The target is a ribbon-helix-helix domain-containing protein from Alphaproteobacteria, and the binder is a nanobody. The site poses a mixed chemical problem. Its helices offer a greasy patch built from Ala36, Phe37, Ala40, Leu82 and Val85, but charged residues crowd the edges: Arg78 and Arg86 on one side, Asp39 and Glu43 on another, with Glu34 close to Ile17. A binder has to fill the patch and also answer the charges around it. Everything below, structures and outcomes alike, is computed: the binding calls come from how a model scores the interface, and nothing has been measured.

Target sequence: MQDVPSHKAASPTPASIIKHSVTIAGHATSISLESAFWDALKEIAEARTLSVAALIAEIDAARVESSPSRKNLSSAIRVYILRTVRK

Starting nanobody: EVQLVESGGGTVQPGGSLRLSCEVSGTISNVLARGWDRQAPGKQRELVATIMSSGLTFYADSVKGRFAISRDKDKNTVYLEMNNLKPEDTAVYYCDVLTYNPGTGRFVPSWGQGTQVTVSS

Co-folded model of the target and the binder:
Amino acid sequence: MQDVPSHKAASPTPASIIKHSVTIAGHATSISLESAFWDALKEIAEARTLSVAALIAEIDAARVESSPSRKNLSSAIRVYILRTVRK
Amino acid sequence: EVQLVESGGGTVQPGGSLRLSCEVSGTISNVLARGWDRQAPGKQRELVATIMSSGLTFYADSVKGRFAISRDKDKNTVYLEMNNLKPEDTAVYYCDVLTYNPGTGRFVPSWGQGTQVTVSS
Repeated sequence: MQDVPSHKAASPTPASIIKHSVTIAGHATSISLESAFWDALKEIAEARTLSVAALIAEIDAARVESSPSRKNLSSAIRVYILRTVRK
Repeated sequence: EVQLVESGGGTVQPGGSLRLSCEVSGTISNVLARGWDRQAPGKQRELVATIMSSGLTFYADSVKGRFAISRDKDKNTVYLEMNNLKPEDTAVYYCDVLTYNPGTGRFVPSWGQGTQVTVSS
């Protein structure tokens, strides 16, 4: 009875949207991103010796100058990744 | 390899409309995003509109509410409907596609040749 394989954690497809909770400047924030974009964000953060939360905070701060709401944070992250990978 | 062919550019009066098309061909697997960038004379290229493979869309603030991106899965075609056009929208518009190679873990961007949109009275 103990031979049941665990299949719960099937790898998401690169385009699958996954919700992530991160803390930015002391506030819990929910970010929804494609799995491949989240993985890219992690890779960029690692290359820059930053935590993912620190990188997201940097992206948020650069955008907040023109938009004080966090409603578009996931879109700002997508734009950042798109511009980064196109270089 | 992905190949992109834009069409539908032209000259219109302020307040007019255009519909850009981008036919996408070649190896069309693992596509994460399809979109449109533009570059006006003397300006940096800017992202205009993106449609993710999930169907989520997002737009530059300057075009939000006026432009609509869509796709036709059967024809592998991406569209940009541009309404209430302004002189500031004058630019070369580029179709783009972002694919993902799961074997290498790398994004592979592709661009078209561009199509001119001119908005003048």

Residues are numbered by simple position along each chain, not by an antibody numbering scheme. Each variant is built on the running best, which at first is the starting nanobody.

## Variant 1: F107Y

Phe107 sits in CDR3 of the binder, buried against the target's Ala36, Phe37, Ala40 and Val85. The swap keeps the aromatic ring and adds a hydroxyl. Seemingly, the F107Y variant's predicted affinity for the target, compared with that of the running best, is lower. The model doesn't settle on a reliable placement for Tyr107, so no new contacts can be read. A likely reason is that the polar hydroxyl is poorly matched to such a greasy surround. The running best is unchanged.

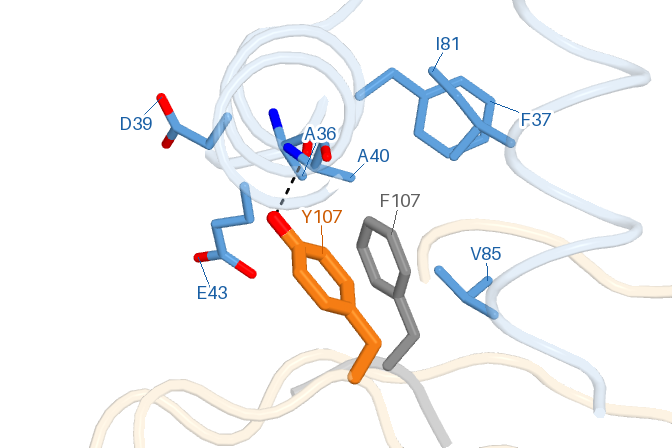
Close-up of F107Y, with the old side chain in gray, the new one in orange and target residues in blue, including Ala36, Phe37, Ala40 and Val85. The close-ups each come from a single predicted structure, whose polar contacts are dashed; the text follows the consensus of the predictions, so the two can differ.

## Variant 2: G105A

Gly105, also in CDR3, makes no steady contact with the target. The swap adds a single methyl group. Tagged G105A, the binder is now predicted to bind the target as before. Ala105 finds no steady contact either, which fits the flat result: a small change away from the target has little to act on. The running best stays as it was.

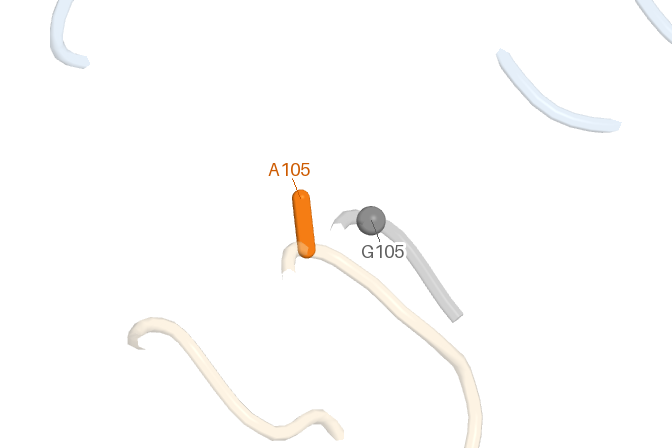
Close-up of G105A, where no target residue lies near enough to be drawn.

## Variant 3: S53R/F58L/F107Y

Three swaps arrive together. Ser53 in CDR2 has no steady target contact. Phe58, also in CDR2, lies against the target's Ser75, Arg78, Val79 and Leu82. Phe107 fills the greasy patch as before. The S53R/F58L/F107Y variant is thought to leave this binder far less able to bind the target. None of the three new side chains is placed with confidence, so the contacts don't explain the size of the drop. F107Y is predicted to cost affinity alone, but the shares of the other two can't be separated. The running best is kept.

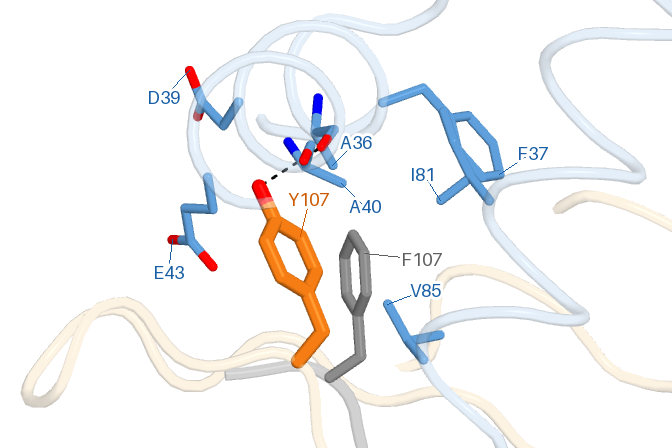
Close-up of F107Y from the triple variant, near the target's Ala36, Phe37, Ala40 and Val85.

## Variant 4: F58E

Here position 58 changes alone. Phe58 packs on Ser75, Arg78, Val79 and Leu82, and the swap trades its ring for a flexible, negatively charged chain. The predicted-affinity flag for F58E reads up, a plain gain. Glu58 forms a salt bridge with the target's Arg78 and a hydrogen bond to Ser75, and still packs on Ser75, Arg78 and Val79, giving up only Leu82. The likely reason is charge: an acid answers Arg78 in a way a phenyl ring can't. This variant becomes the running best, so Glu58 is carried forward.

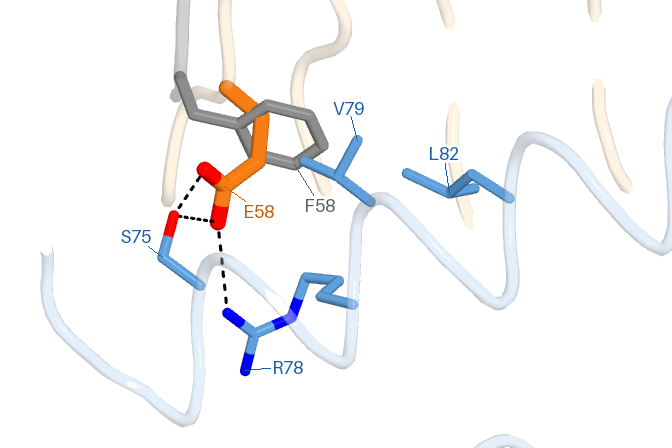
Close-up of F58E beside the target's Ser75, Arg78, Val79 and Leu82.

## Variant 5: P109K

Pro109, late in CDR3, just grazes the target's Val85. The swap puts a long, positively charged chain there. P109K in the binder, when compared with the running best, produces looser predicted binding. Lys109 now lies along Arg86, placing two positive charges near each other. That repulsion probably accounts for at least part of the loss. Pro109 is retained.

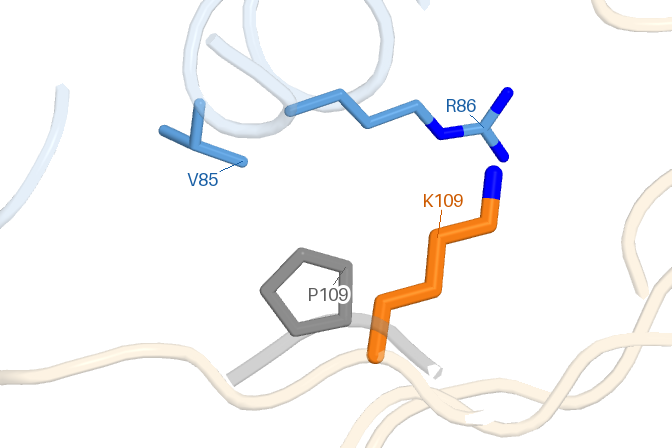
Close-up of P109K near the target's Val85 and Arg86.

## Variant 6: S54R/L56P/L98Y

Two of these swaps are in CDR2 and one is in CDR3. Ser54 has only light contact with the target's Ile17 and Glu34, and Leu56 only light contact with Ile17 and Arg78. Leu98 packs on Phe37 and Val85. Seemingly, the S54R/L56P/L98Y variant's predicted affinity for the target, compared with that of the running best, is about the same. Arg54 packs on Ile17 and Glu34, Pro56 loses steady contact, and Tyr98 covers Leu82, Val85 and Arg86. Elsewhere Tyr100 gains a hydrogen bond to Asp39, while Glu58 loses its salt bridge with Arg78. Gains and losses may offset each other, but the set can't show which swap did what. The running best stands.

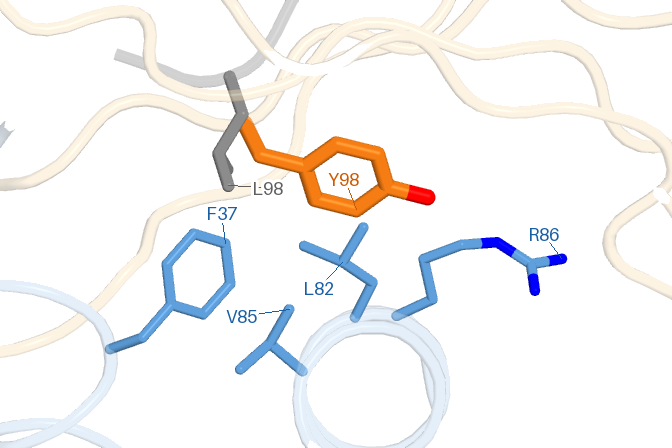
Close-up of L98Y with the target's Phe37, Leu82, Val85 and Arg86.

## Variant 7: S54D

Position 54 is now tested alone. Ser54 lightly touches the target's Ile17 and Glu34, and the swap makes it an acid. Tagged S54D, the binder is now predicted to bind the target far less readily. Asp54 has no dependable modelled position. Since the old residue sits beside Glu34, repulsion between two negative charges is a reasonable inference. Ser54 remains.

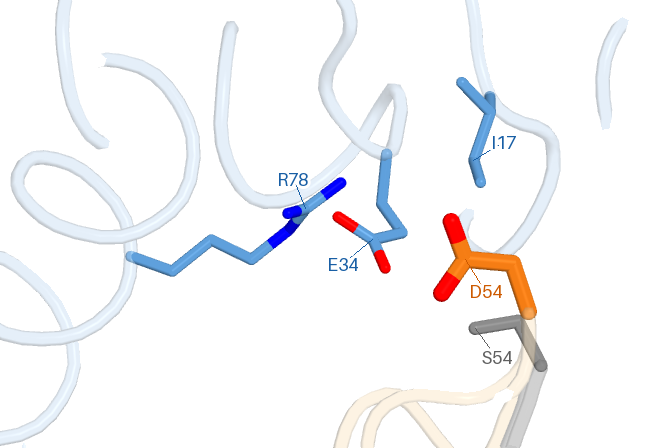
Close-up of S54D near the target's Ile17, Glu34 and Arg78.

## Variant 8: L32I/A33S/Y100R

Leu32 in CDR1 packs on the target's Pro14, Ala15, Ala36 and Phe37. Its neighbor Ala33 only brushes Leu82 and Arg86. Tyr100 in CDR3 packs on Pro14 and Ala36. The L32I/A33S/Y100R variant is thought to leave this binder far less able to bind the target. Ile32 keeps Ala36 and Phe37 but drops Pro14 and Ala15, and Ser33 touches as lightly as Ala33 did. Arg100 gains a salt bridge with Asp39 but gives up both of Tyr100's packing contacts. The lost greasy contact probably outweighs the new charge pair, though the three swaps can't be told apart. None is carried forward.

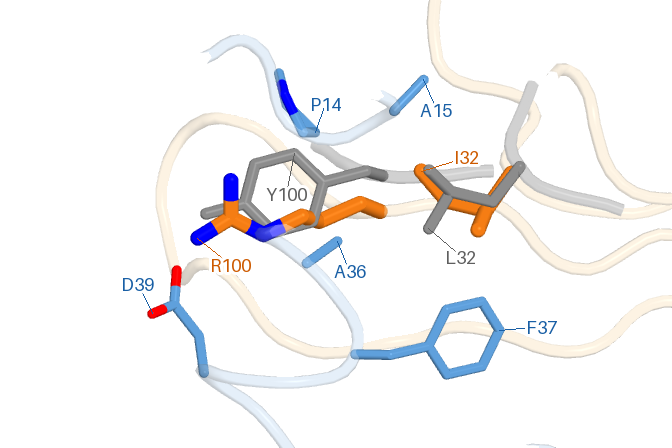
Close-up of L32I and Y100R by the target's Pro14, Ala15, Ala36, Phe37 and Asp39.

## Variant 9: S54F

Ser54, still in light contact with the target's Ile17 and Glu34, is replaced by a large aromatic side chain. The predicted-affinity flag for S54F reads down, and by a large margin. The model gives no trustworthy placement for Phe54. One inference is that a bulky, greasy ring suits the neighborhood of charged Glu34 poorly, even with Ile17 nearby. The running best keeps Ser54.

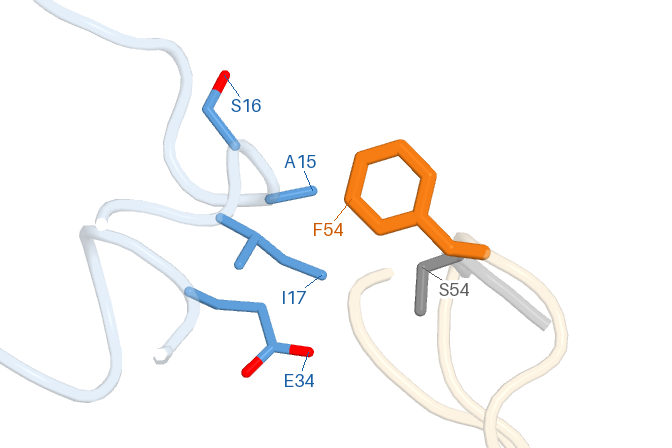
Close-up of S54F, laid onto the earlier design's pose, near the target's Ala15, Ser16, Ile17 and Glu34.

## Variant 10: Y100F

Tyr100 packs on the target's Pro14 and Ala36. This swap removes only its hydroxyl. Y100F in the binder, when compared with the running best, produces equivalent predicted binding. Phe100 packs on the same two residues, and the binder's Arg106 picks up a salt bridge with Glu43. The aromatic ring probably does most of the work here, with the hydroxyl adding little. With no clear gain, Tyr100 stays.

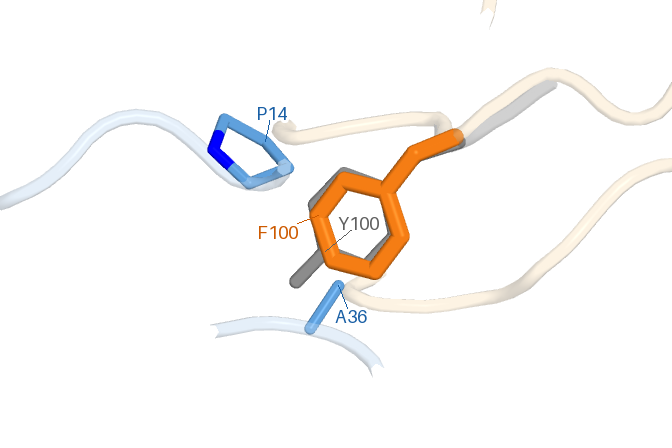
Close-up of Y100F against the target's Pro14 and Ala36.

## Variant 11: Y100P

The same Tyr100, packed on Pro14 and Ala36, now gives way to a compact, rigid residue with no aromatic ring. Seemingly, the Y100P variant's predicted affinity for the target, compared with that of the running best, is lower. Pro100 has no steady target contact, and Leu98 loses its packing on Phe37 and Val85. New contacts appear elsewhere, including a salt bridge between Arg106 and Glu43, but don't make up the difference. The missing ring is the likeliest cause. Tyr100 is kept.

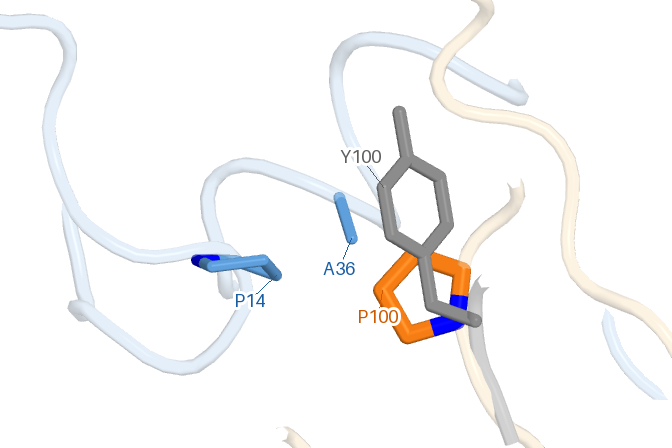
Close-up of Y100P by the target's Pro14 and Ala36.

## Variant 12: P109H

Pro109, which just grazes the target's Val85, is exchanged for a polar ring. Tagged P109H, the binder is now predicted to bind the target less readily. His109 packs on Arg86, so it gains a contact and still loses ground. As with lysine, a polar side chain that can carry positive charge may be a poor neighbor for Arg86. Pro109 stays in the running best.

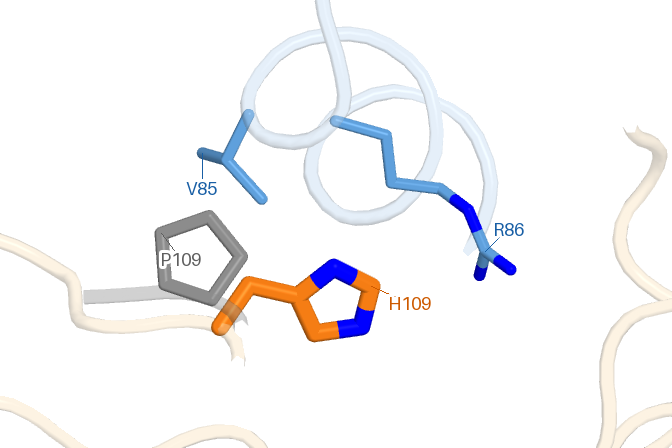
Close-up of P109H near the target's Val85 and Arg86.

## Variant 13: E58D

Glu58 holds a salt bridge with the target's Arg78 and a hydrogen bond to Ser75, and packs on Ser75, Arg78 and Val79. The swap keeps the charge but shortens the chain by one carbon. The E58D variant is thought to leave this binder far less able to bind the target. Asp58 can't be placed with confidence. The shorter chain probably can't reach the same partners as well. Glu58 is retained.

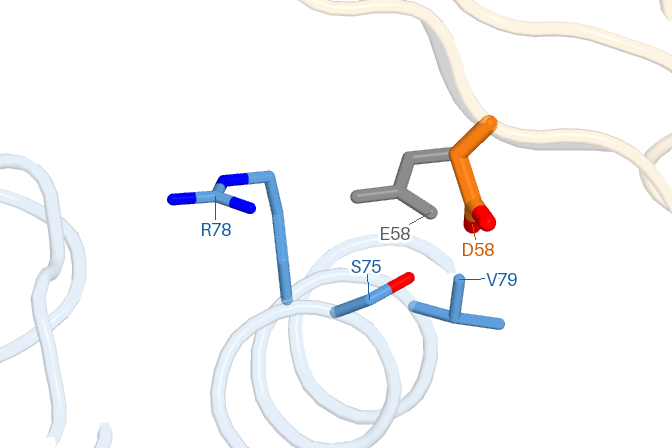
Close-up of E58D, laid onto the earlier design's pose, by the target's Ser75, Arg78 and Val79.

## Variant 14: L32I/L56R/F107Y

Leu32 packs on the target's Pro14, Ala15, Ala36 and Phe37, Leu56 lightly touches Ile17 and Arg78, and Phe107 sits in the greasy patch. The predicted-affinity flag for L32I/L56R/F107Y reads down, again by a large margin. None of the new side chains has a reliable position. F107Y repeats a swap predicted to be unfavorable alone, and Arg56 may bring positive charge close to Arg78, but the contacts can't divide the blame. The running best is unchanged.

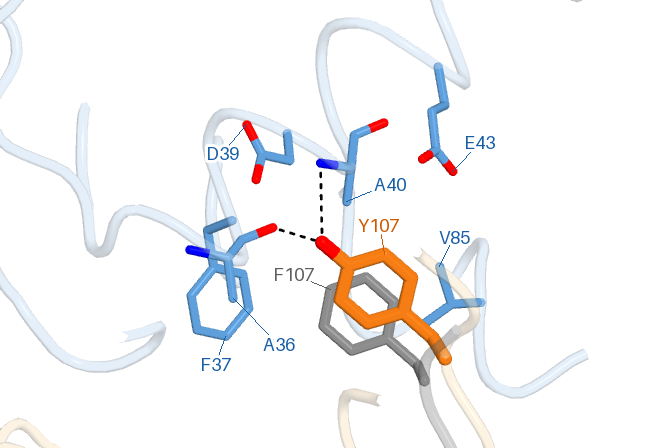
Close-up of F107Y from this triple variant, near the target's Ala36, Phe37, Ala40 and Val85.

## Variant 15: L56W/D96S/F107L

Leu56 touches Ile17 and Arg78 lightly, Asp96 in CDR3 forms a salt bridge with the target's Arg86, and Phe107 packs on Ala36, Phe37, Ala40 and Val85. L56W/D96S/F107L in the binder, when compared with the running best, produces roughly equivalent predicted binding. Trp56 packs on Ser75, Arg78, Val79 and Leu82 and hydrogen-bonds to Ser75, while Glu58 shifts its salt bridge from Arg78 to Lys71. Ser96 keeps a hydrogen bond to Arg86. Leu107 loses only Ala36, perhaps because it is still greasy. The individual effects remain hidden, and no swap is carried forward.

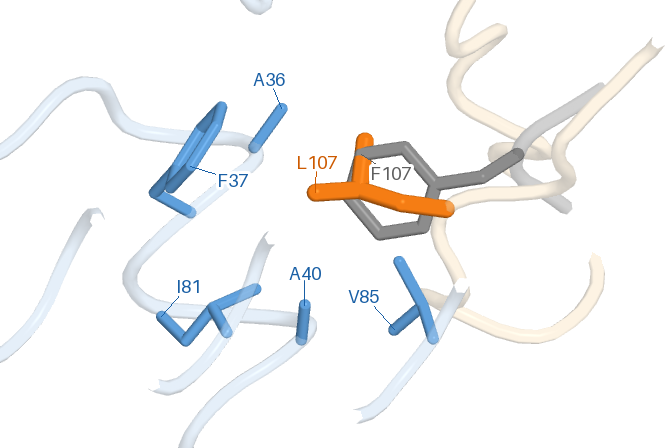
Close-up of F107L with the target's Ala36, Phe37, Ala40, Ile81 and Val85.

## Variant 16: L98I

Leu98 packs on the target's Phe37 and Val85. Isoleucine is the same size and just as greasy, but branches closer to the backbone. Seemingly, the L98I variant's predicted affinity for the target, compared with that of the running best, is lower. Ile98 has only slight contact with Leu82 and Arg86, and both former packing partners are lost. The changed shape probably fits the patch less well. Leu98 stays.

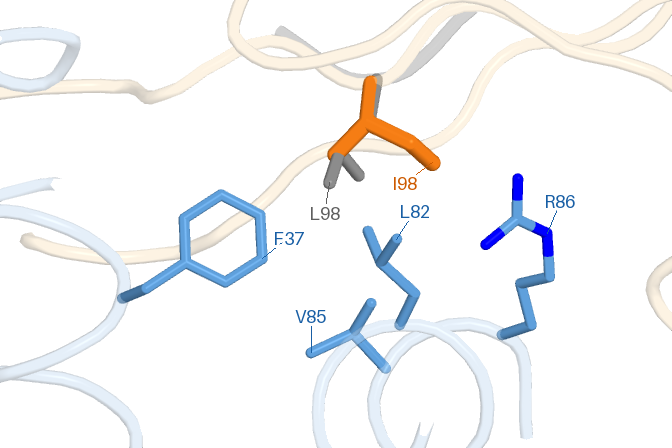
Close-up of L98I near the target's Phe37, Leu82, Val85 and Arg86.

## Variant 17: L32I/D96N/G105P

Leu32 packs on the target's Pro14, Ala15, Ala36 and Phe37. Asp96 forms a salt bridge with Arg86, and Gly105 has no steady contact. Tagged L32I/D96N/G105P, the binder is now predicted to bind the target more readily, a plain gain. Yet Ile32 packs only on Pro14, Asn96 barely meets Arg86, and Pro105 lightly touches Glu43. Elsewhere, Arg45 hydrogen-bonds to the backbone of Arg86, and Ser54 packs on Ile17 and hydrogen-bonds to Glu34. The direct contacts at the swapped positions don't explain the gain, and no single swap can claim it. All three are carried forward.

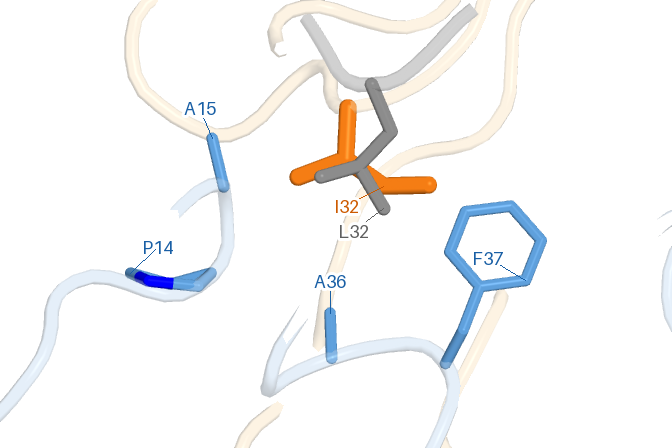
Close-up of L32I near the target's Pro14, Ala15, Ala36 and Phe37.

## The overall best

The last variant is the overall best. It carries F58E, L32I, D96N and G105P, and is predicted to bind far better than the starting nanobody, with moderate confidence in the modelled interface.

Final nanobody: EVQLVESGGGTVQPGGSLRLSCEVSGTISNVIARGWDRQAPGKQRELVATIMSSGLTEYADSVKGRFAISRDKDKNTVYLEMNNLKPEDTAVYYCNVLTYNPGTPRFVPSWGQGTQVTVSS

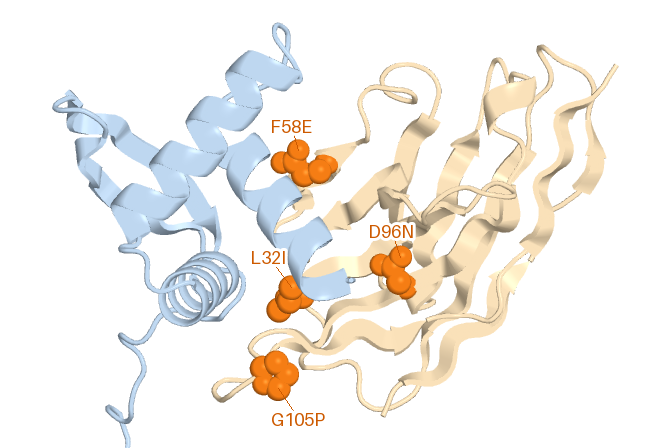
The whole final complex, with the target in pale blue, the binder in pale orange and the side chains that differ from the start as orange spheres.

## What this target wants from a binder

The predictions favor a greasy core with well-matched charges around it. At 107, Phe suits the patch formed by Ala36, Phe37, Ala40 and Val85. Tyr is predicted to be worse, while Leu is tolerated in a combination. At 98, Leu is favored over Ile; Tyr holds even only alongside other swaps. Position 100 wants an aromatic ring against Pro14 and Ala36, and Tyr and Phe serve about equally.

At 58, the predictions favor an acid with glutamate's reach, to pair with Arg78 and Ser75. Asp, with the same charge on a shorter chain, is predicted to do far worse. Position 54, beside Ile17 and Glu34, favors small, polar Ser. Asp and Phe are best avoided there, while Arg is tolerated in company. At 109, Pro is preferred to Lys or His next to Arg86.

Other positions call for caution. Ile32 appears in two much weaker combinations and in the best design, so its own effect is unknown. Asn96 and Pro105 are likewise proven only as part of that winning set, and only in the model. Testing these three swaps singly would be the most informative next step.